# Recognition of bacterial elongation factor P by an antibody Fv

The target is bacterial elongation factor P: MALANDLRKGMAIRYNKHPAIILEVQHRTPGNLRAFVQALIRYISTGKSAEVRFSSTEKVELVEITRQILEFSYTDYHGYHFLEPKTYETVSLQEDLVVSIKEYLTENLLVTVLKIEGSPVQIELPSSVNLKVIESPEGVRGDSTNNVLKPATLETGKVVHVPLFIKEGQAVKIDTRTGAYLGRAD

The starting binder, numbered sequentially along each of its VH and VL chains, is: VH: QVQLEQSGAEVKKPGSSVKVSCKASGPTDTGYYNSWVRQAPGQGLEWMGRIFINSGSTNYAQKFQGRVTFTADKSTATSYMELRSLKSEDTAVYYCARALGFNVPDILDVWGLGTTVTVSS VL: DIVMTQSPLSLPVIPGEPASISCRSSQSLVNRHGLNFLDWYLQKPGQSPQLLIYLASKRASGVPDRFSGSGSGTDFTLTISRVEAEDVGVYYCLQHLNKETLTFGGGTKLEIK

A model of the two together, with the target as the first chain:
Amino acid sequence: MALANDLRKGMAIRYNKHPAIILEVQHRTPGNLRAFVQALIRYISTGKSAEVRFSSTEKVELVEITRQILEFSYTDYHGYHFLEPKTYETVSLQEDLVVSIKEYLTENLLVTVLKIEGSPVQIELPSSVNLKVIESPEGVRGDSTNNVLKPATLETGKVVHVPLFIKEGQAVKIDTRTGAYLGRAD
Amino acid sequence: QVQLEQSGAEVKKPGSSVKVSCKASGPTDTGYYNSWVRQAPGQGLEWMGRIFINSGSTNYAQKFQGRVTFTADKSTATSYMELRSLKSEDTAVYYCARALGFNVPDILDVWGLGTTVTVSS
Amino acid sequence: DIVMTQSPLSLPVIPGEPASISCRSSQSLVNRHGLNFLDWYLQKPGQSPQLLIYLASKRASGVPDRFSGSGSGTDFTLTISRVEAEDVGVYYCLQHLNKETLTFGGGTKLEIK
């Protein structure tokens, strides 16, 4: 437990039974009024933000939050296996943590595993990843000034839309938040 | 449990072509690899290459480059191996095999029963 | 190309006794993660090959625990702690470190004395 007056950006708290990260904090001391703390928080489970207000002396539950960088290695009957880069220790994660991001997983991809009180809860990808095109139809040049896109299947099985000049075998940069083509990788 | 069903035995003349099919039955994914492996009579196993069923993307062993073509029809979960310009040395059992996982394409978890191809004049 | 050498070529065994089969590669099969890209297959008489051991030491689904794999780098061993009659057949190792050039060992025939 901590006093609200001691809250800082980057701390994790439990608010209304849900873990959240403090994005911004303002300590307000109105003239002849009681001091308060106004915080912008983001709930970890939903990603939604909320503005909340605390009395400066209000007690707030702190939550231990840690991040572990892991490198993807392989999958088998038992799950998805990652390697801690310095110790080479294997960390195995189950399908339910990986399902939303597995279209971006390639050998050696570095991810960040978010842990709450020591337990993995979420995998954070880099903002972009490079993926090789394994199938795409040959592009046909148009006479239009519009950007014409074509489907491309990437090495992970993901389908994205790319410019007509992209060929099979080329690596492309993909936004991991939107799934969109960002440019050539090479 | 996935099972791989291969087409029946074939007798071919030298210089002709053969096309062997491999159909997955049971639970099927769109994101898996099939490999083709052959075995001549009394001999060991020889890897011919692999295909990614979802996209049709292929990798061929150098020995077969230019003579073999893999294709796939993902709507029927079927892959095909076509070997052209057949020689008597191509007499073998041809196996298809499914990879264990998407990034371990060469750990061959499930195998078909094999298709005997006999090349004789 | 990576050359795979198996020994012995033939291995007669008395049921109930242990057996070991060796596989040696011309280059290391370890990737940057410390995984050994070496698998073991059994082909029983008249049957298709079946996966026994993957990544040098991991048992495939349904494989009895009397089968174990060991070794690293260039030297690998498949061990059967107590041979049973249904274990007869030809054992193959496979290297797949090089994704473009996969090579099987020449095979080891296990047979009952």

All structures and effects of substitutions described here are computed predictions, not measurements.

## The light-chain contacts

Trial 1 combines VH G31K+Y33F with VL H33Q+E100F. Of the old residues, only VL His33 has steady contacts, hydrogen bonding to target Glu71, Ser73 and Asn108 and resting against Leu83. If these substitutions are engineered in, the target is predicted to find the binder a tighter partner. This variant becomes the reference, the best design so far and the basis for further substitutions. VL Gln33 keeps those hydrogen bonds and adds one to the target's Phe72 backbone, while VH Lys31 grazes target Glu103 and Gly157. Either may help, but neither is tested alone.

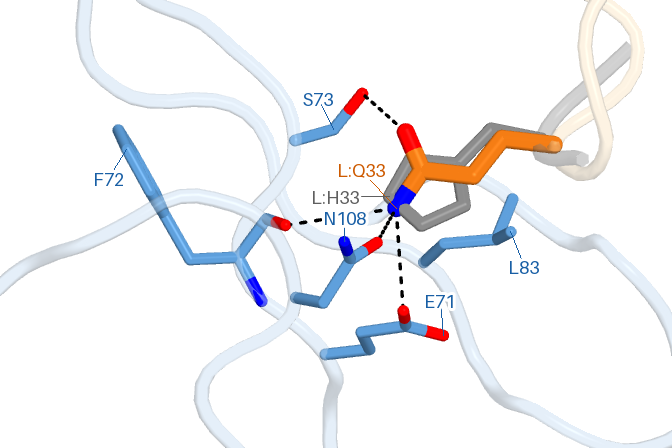
VL H33Q beside target Glu71, Phe72, Ser73 and Asn108, with the old side chain gray, the new one orange and target residues blue. Dashes in these pictures mark polar contacts in a single prediction; the description keeps to bonds found in a majority of the models.

Trial 2 makes VL Q33V+Y54Q+L55M+S61E. Besides the hydrogen-bonding VL Gln33, it replaces VL Tyr54, Leu55 and Ser61, which together cover target Tyr74, Asp76 and Tyr77. Under these substitutions, predicted binding is far worse, and the reference stands. No reliable pose emerges, but valine has no side-chain hydrogen bonds to offer, and glutamine is probably a poor replacement for an aromatic face.

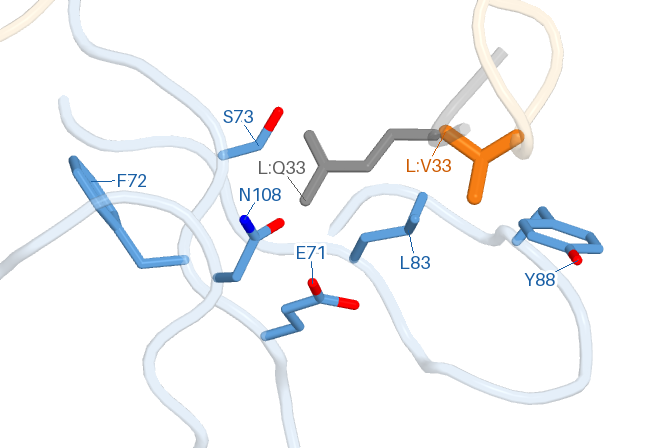
VL Q33V, laid onto the earlier pose, near target Glu71, Phe72, Ser73 and Asn108.

## CDR-H3 and its surroundings

Trial 3 joins VH F102I to VL L97Y+T101Q. VH Phe102 lies against target Phe72, while neither VL residue has a steady contact. Carrying these substitutions, the binder is predicted to bind better than the reference, which it replaces. The pose shifts: VH Ile102 meets target Lys102, Glu103 and Thr156, VH Phe33 reaches target Ile134 and Thr156, and VH Asn103 gives up its bonds to the target backbone at Ser73 and Thr75. The new VL residues still make no steady contact, so the smaller, branched isoleucine plausibly permits the new fit, though its effect is not isolated.

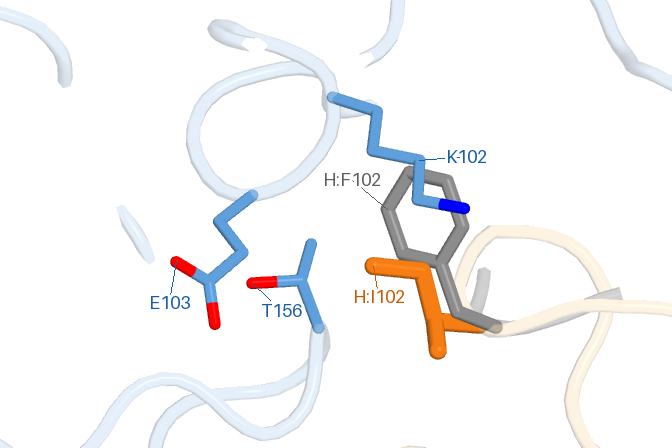
VH F102I, with the old binder laid onto the new pose, near target Lys102, Glu103 and Thr156.

Trial 4 makes VH K31G+I102V+V104W and VL Q33M. In the reference, VH Lys31 forms a salt bridge with target Glu103, VH Ile102 occupies its new site, VH Val104 touches target Thr75, and VL Gln33 bonds to target Phe72, Ser73 and Asn108. The set is predicted to render the binder far less potent at binding, and is dropped. Without a dependable pose, lost polar contacts and crowding by tryptophan are only candidate causes.

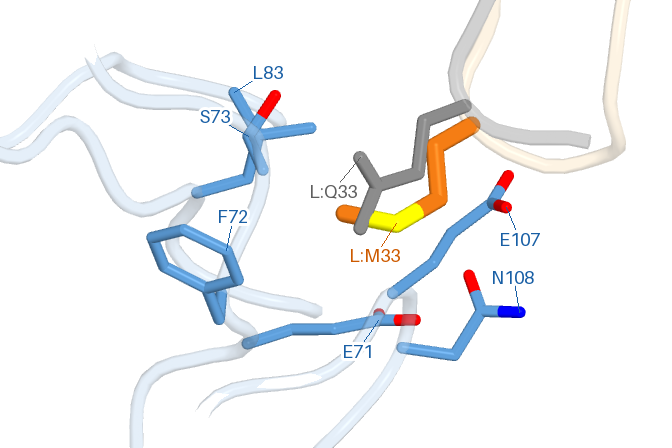
VL Q33M near target Phe72, Ser73, Leu83 and Asn108.

Trial 5, VH D109N, alters an aspartate that touches and hydrogen bonds to target Tyr77. The prediction flags it as possibly neutral for affinity, and the reference is kept. Asparagine preserves both interactions, suggesting that the negative charge is dispensable here.

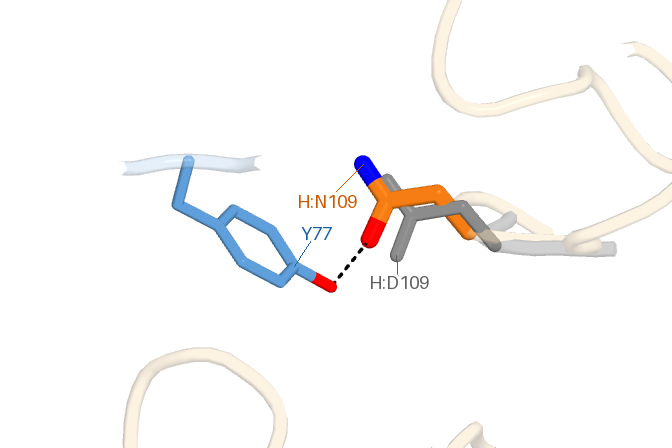
VH D109N beside target Tyr77.

Trial 6 combines VH I102K+N103Q with VL L35W. VH Ile102 contacts target Lys102, Glu103 and Thr156, VH Asn103 bonds to the target backbone at Lys102 and Leu105, and VL Leu35 leans on target Tyr74. With the binder so modified, its computed affinity falls sharply, and the variant is discarded. Its pose is uncertain. Lysine could be repelled by target Lys102, glutamine could overreach the backbone partners, or tryptophan could be too bulky.

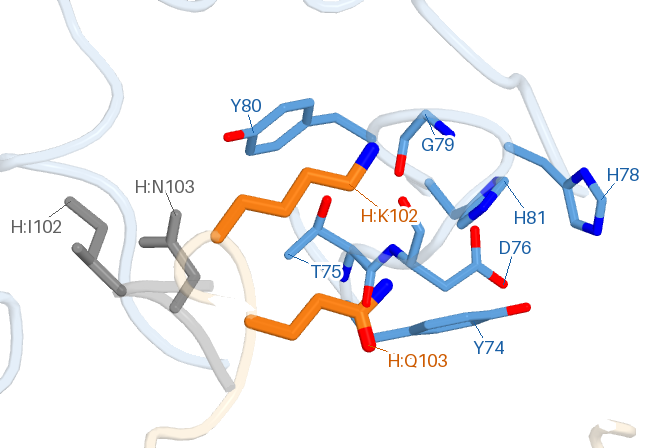
VH I102K+N103Q, laid onto the earlier pose, with target Tyr74, Thr75, Asp76 and Tyr80.

## CDR-H2 and the target surface around Glu135

Trial 7, VH S57A, removes a hydroxyl that hydrogen bonds to target Glu135 and Thr153. If this substitution is made, the target is expected to find the binder a tighter partner, and the variant becomes the reference. Alanine still nestles against both residues, while VH Ser55 now bonds to target Thr153 and VH Thr58 bonds to target Glu135 through both backbone and side chain. Removing one polar group apparently frees its partners to pair more favorably with its neighbors.

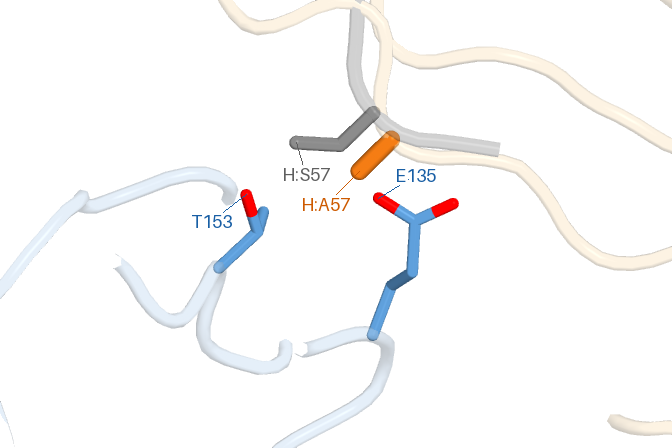
VH S57A beside target Glu135 and Thr153.

Trial 8 makes VH F52Y+N54Y+T58A and VL Q101L. VH Phe52 lies on target Gly157 and VH Thr58 bonds to target Glu135; the other two lack steady contacts. Under these substitutions, modelled binding is essentially unaffected, so the reference stays. VH Tyr52 keeps the glycine contact, VH Tyr54 reaches target Val159, and VH Ala58 only brushes target Glu135. New packing may offset the lost hydrogen bonds.

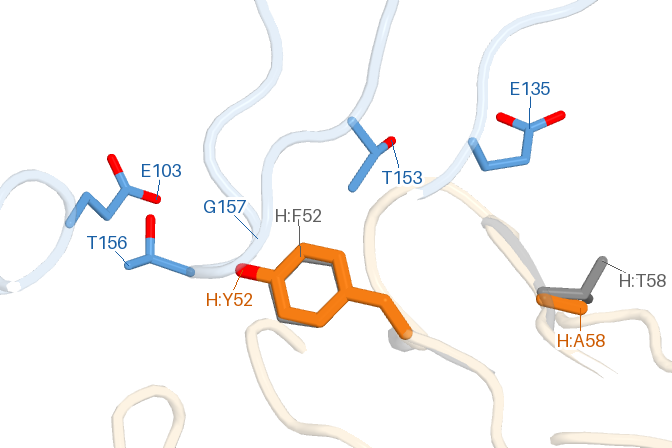
VH F52Y+T58A near target Glu135, Thr153 and Gly157.

Trial 9 pairs VH F52W+A57T+T58V with VL L35S. The old VH residues engage target Gly157, Thr153 and Glu135, and the VL leucine covers target Tyr74. Carrying this set, the binder is predicted to bind far worse than the reference, which is retained. The variant cannot be placed reliably. Larger side chains may crowd CDR-H2, while valine lacks threonine's hydroxyl and serine lacks leucine's nonpolar surface.

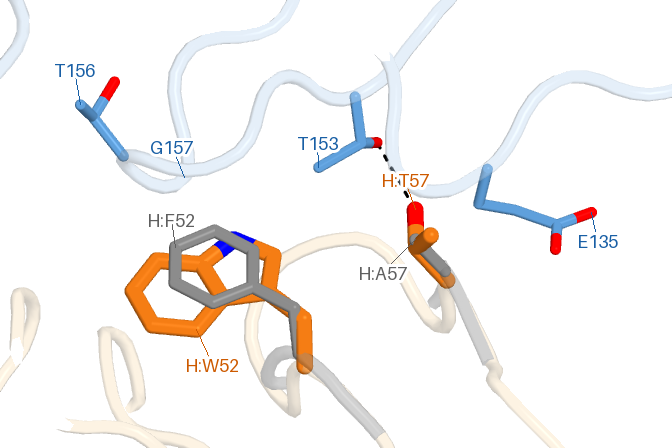
VH F52W+A57T near target Glu135, Thr153, Thr156 and Gly157.

## CDR-H1 and the wider interface

Trial 10, VH N34L, changes a residue with no steady target contact. In the model it renders the binder neither more nor less potent at binding, and it is not adopted. Leucine also fails to engage the target, which probably explains the indifference.

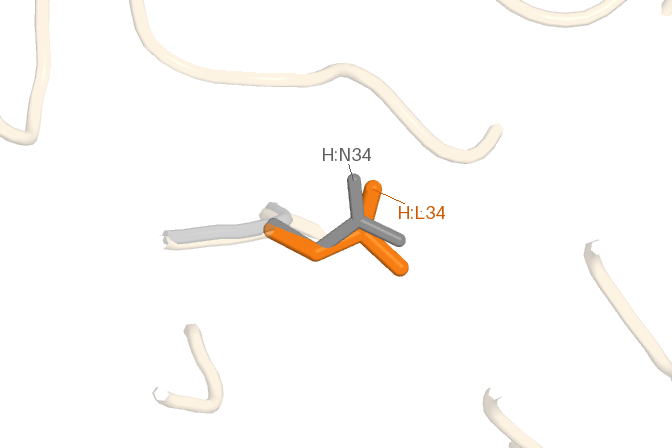
VH N34L, with no target residue close enough to draw.

Trial 11 makes VH K31Y+F52L and VL A60L, at residues that contact target Glu103, Gly157 and Tyr77, respectively. The prediction flags a possible affinity loss, and the reference stands. Both leucines keep their predecessors' contacts, and VH Tyr31 hydrogen bonds to target Glu103 and the Gly157 backbone. The salt bridge is gone, however, and VH Phe33, Thr58 and Asn59 lose contacts, which together may outweigh the gains.

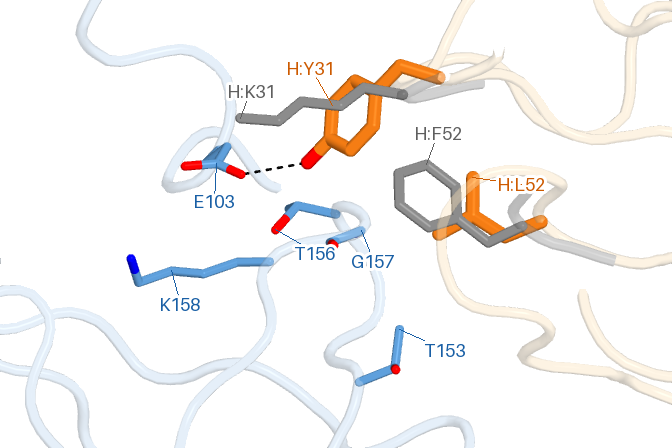
VH K31Y+F52L near target Glu103, Thr156 and Gly157.

Trial 12 combines VH F33Y+D106P with VL Q33H. VH Phe33 sits against target Ile134 and Thr156, VH Asp106 has no steady contact, and VL Gln33 bonds to target Phe72 and Ser73. Through these substitutions, predicted affinity falls steeply, and none is kept. VH Tyr33 trades its packing for a bond to the target's Glu155 backbone. VL His33 bonds to target Glu71, Ser73 and Asn108 but misses the Phe72 backbone. Either exchange could be costly, as could proline's constraint on CDR-H3.

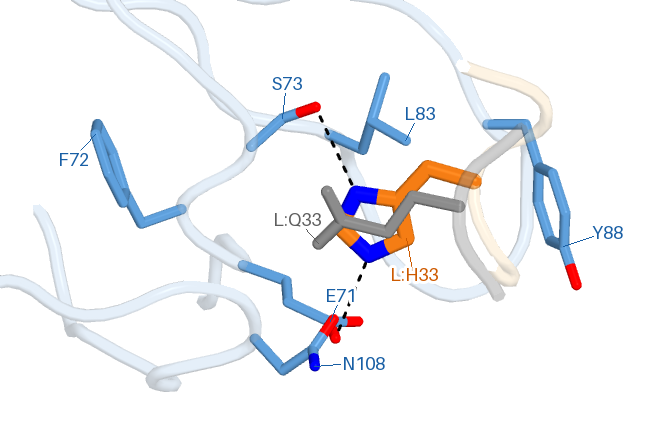
VL Q33H near target Glu71, Phe72, Ser73 and Asn108.

Trial 13 is VH S55G+N59S+L100M+D109E. VH Ser55, Asn59 and Asp109 hydrogen bond to target Thr153, the Ile134 backbone and Tyr77, respectively, and VH Leu100 covers target Asp76 and Tyr77. If these substitutions are introduced, the target is predicted to find the binder a much looser partner, so the reference remains. Methionine preserves the packing, but those hydrogen bonds vanish, along with the bonds from VH Thr58 to target Glu135. Disruption of this polar network is a likely cause, despite new bonds elsewhere.

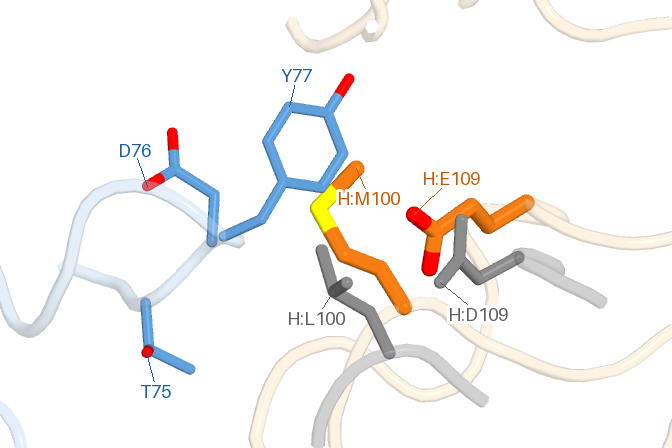
VH L100M+D109E near target Thr75, Asp76 and Tyr77.

Trial 14 is VH F33W+F52Y+T58A+D109E. The two phenylalanines cover target Ile134, Thr156 and Gly157, while the threonine and aspartate bond to target Glu135 and Tyr77. Under this set, predicted binding is worse, and the reference is unchanged. VH Trp33 keeps target Ile134, but both it and VH Ile102 lose target Thr156. VH Ala58 forfeits its hydrogen bonds, whereas VH Glu109 here retains the bond to target Tyr77. Because VH F52Y+T58A is tolerated in trial 8, albeit with different companions, tryptophan's bulk is a reasonable suspect.

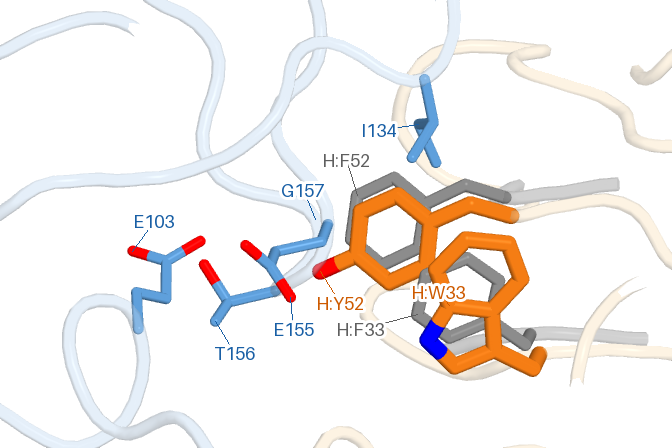
VH F33W+F52Y near target Ile134, Thr156 and Gly157.

## The whole interface

The best design is that of trial 7, which carries VH G31K+Y33F+S57A+F102I and VL H33Q+L97Y+E100F+T101Q. It is predicted to bind far better than the starting binder, with a confidently modelled interface.

Its sequence is: VH: QVQLEQSGAEVKKPGSSVKVSCKASGPTDTKYFNSWVRQAPGQGLEWMGRIFINSGATNYAQKFQGRVTFTADKSTATSYMELRSLKSEDTAVYYCARALGINVPDILDVWGLGTTVTVSS VL: DIVMTQSPLSLPVIPGEPASISCRSSQSLVNRQGLNFLDWYLQKPGQSPQLLIYLASKRASGVPDRFSGSGSGTDFTLTISRVEAEDVGVYYCLQHYNKFQLTFGGGTKLEIK

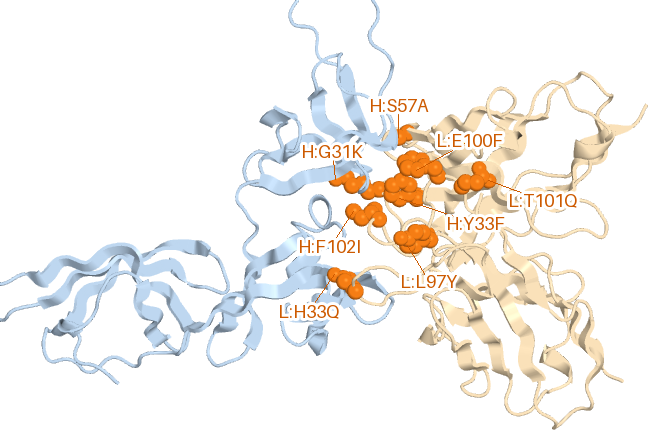
The final complex, with the target pale blue, the binder pale orange and side chains that differ from the start as orange spheres.

The predictions favor a binder that spans two target surfaces. Along target Glu71 to Tyr77, the preferred design offers a positive charge at VL Arg32, a backbone-binding amide at VL Gln33, and nonpolar or aromatic packing from VL Leu35, VL Tyr54, VL Leu55 and VH Leu100. Either aspartate or asparagine serves at VH position 109.

Around target Glu103, Ile134, Glu135 and Thr156, the predictions favor VH Lys31 for a salt bridge, VH Phe33 and Ile102 for hydrophobic packing, and a small VH Ala57 amid the hydrogen-bonding VH Ser55, Thr58 and Asn59. VH Asn103 adds bonds to the target backbone. Among the retained substitutions, only VH S57A shows a predicted benefit in isolation.

The predictions disfavor combinations that replace VL Gln33 or VH Lys31, enlarge VH Phe33, greatly change the size of VL Leu35, or strip hydrogen bonds from several CDR-H2 positions at once.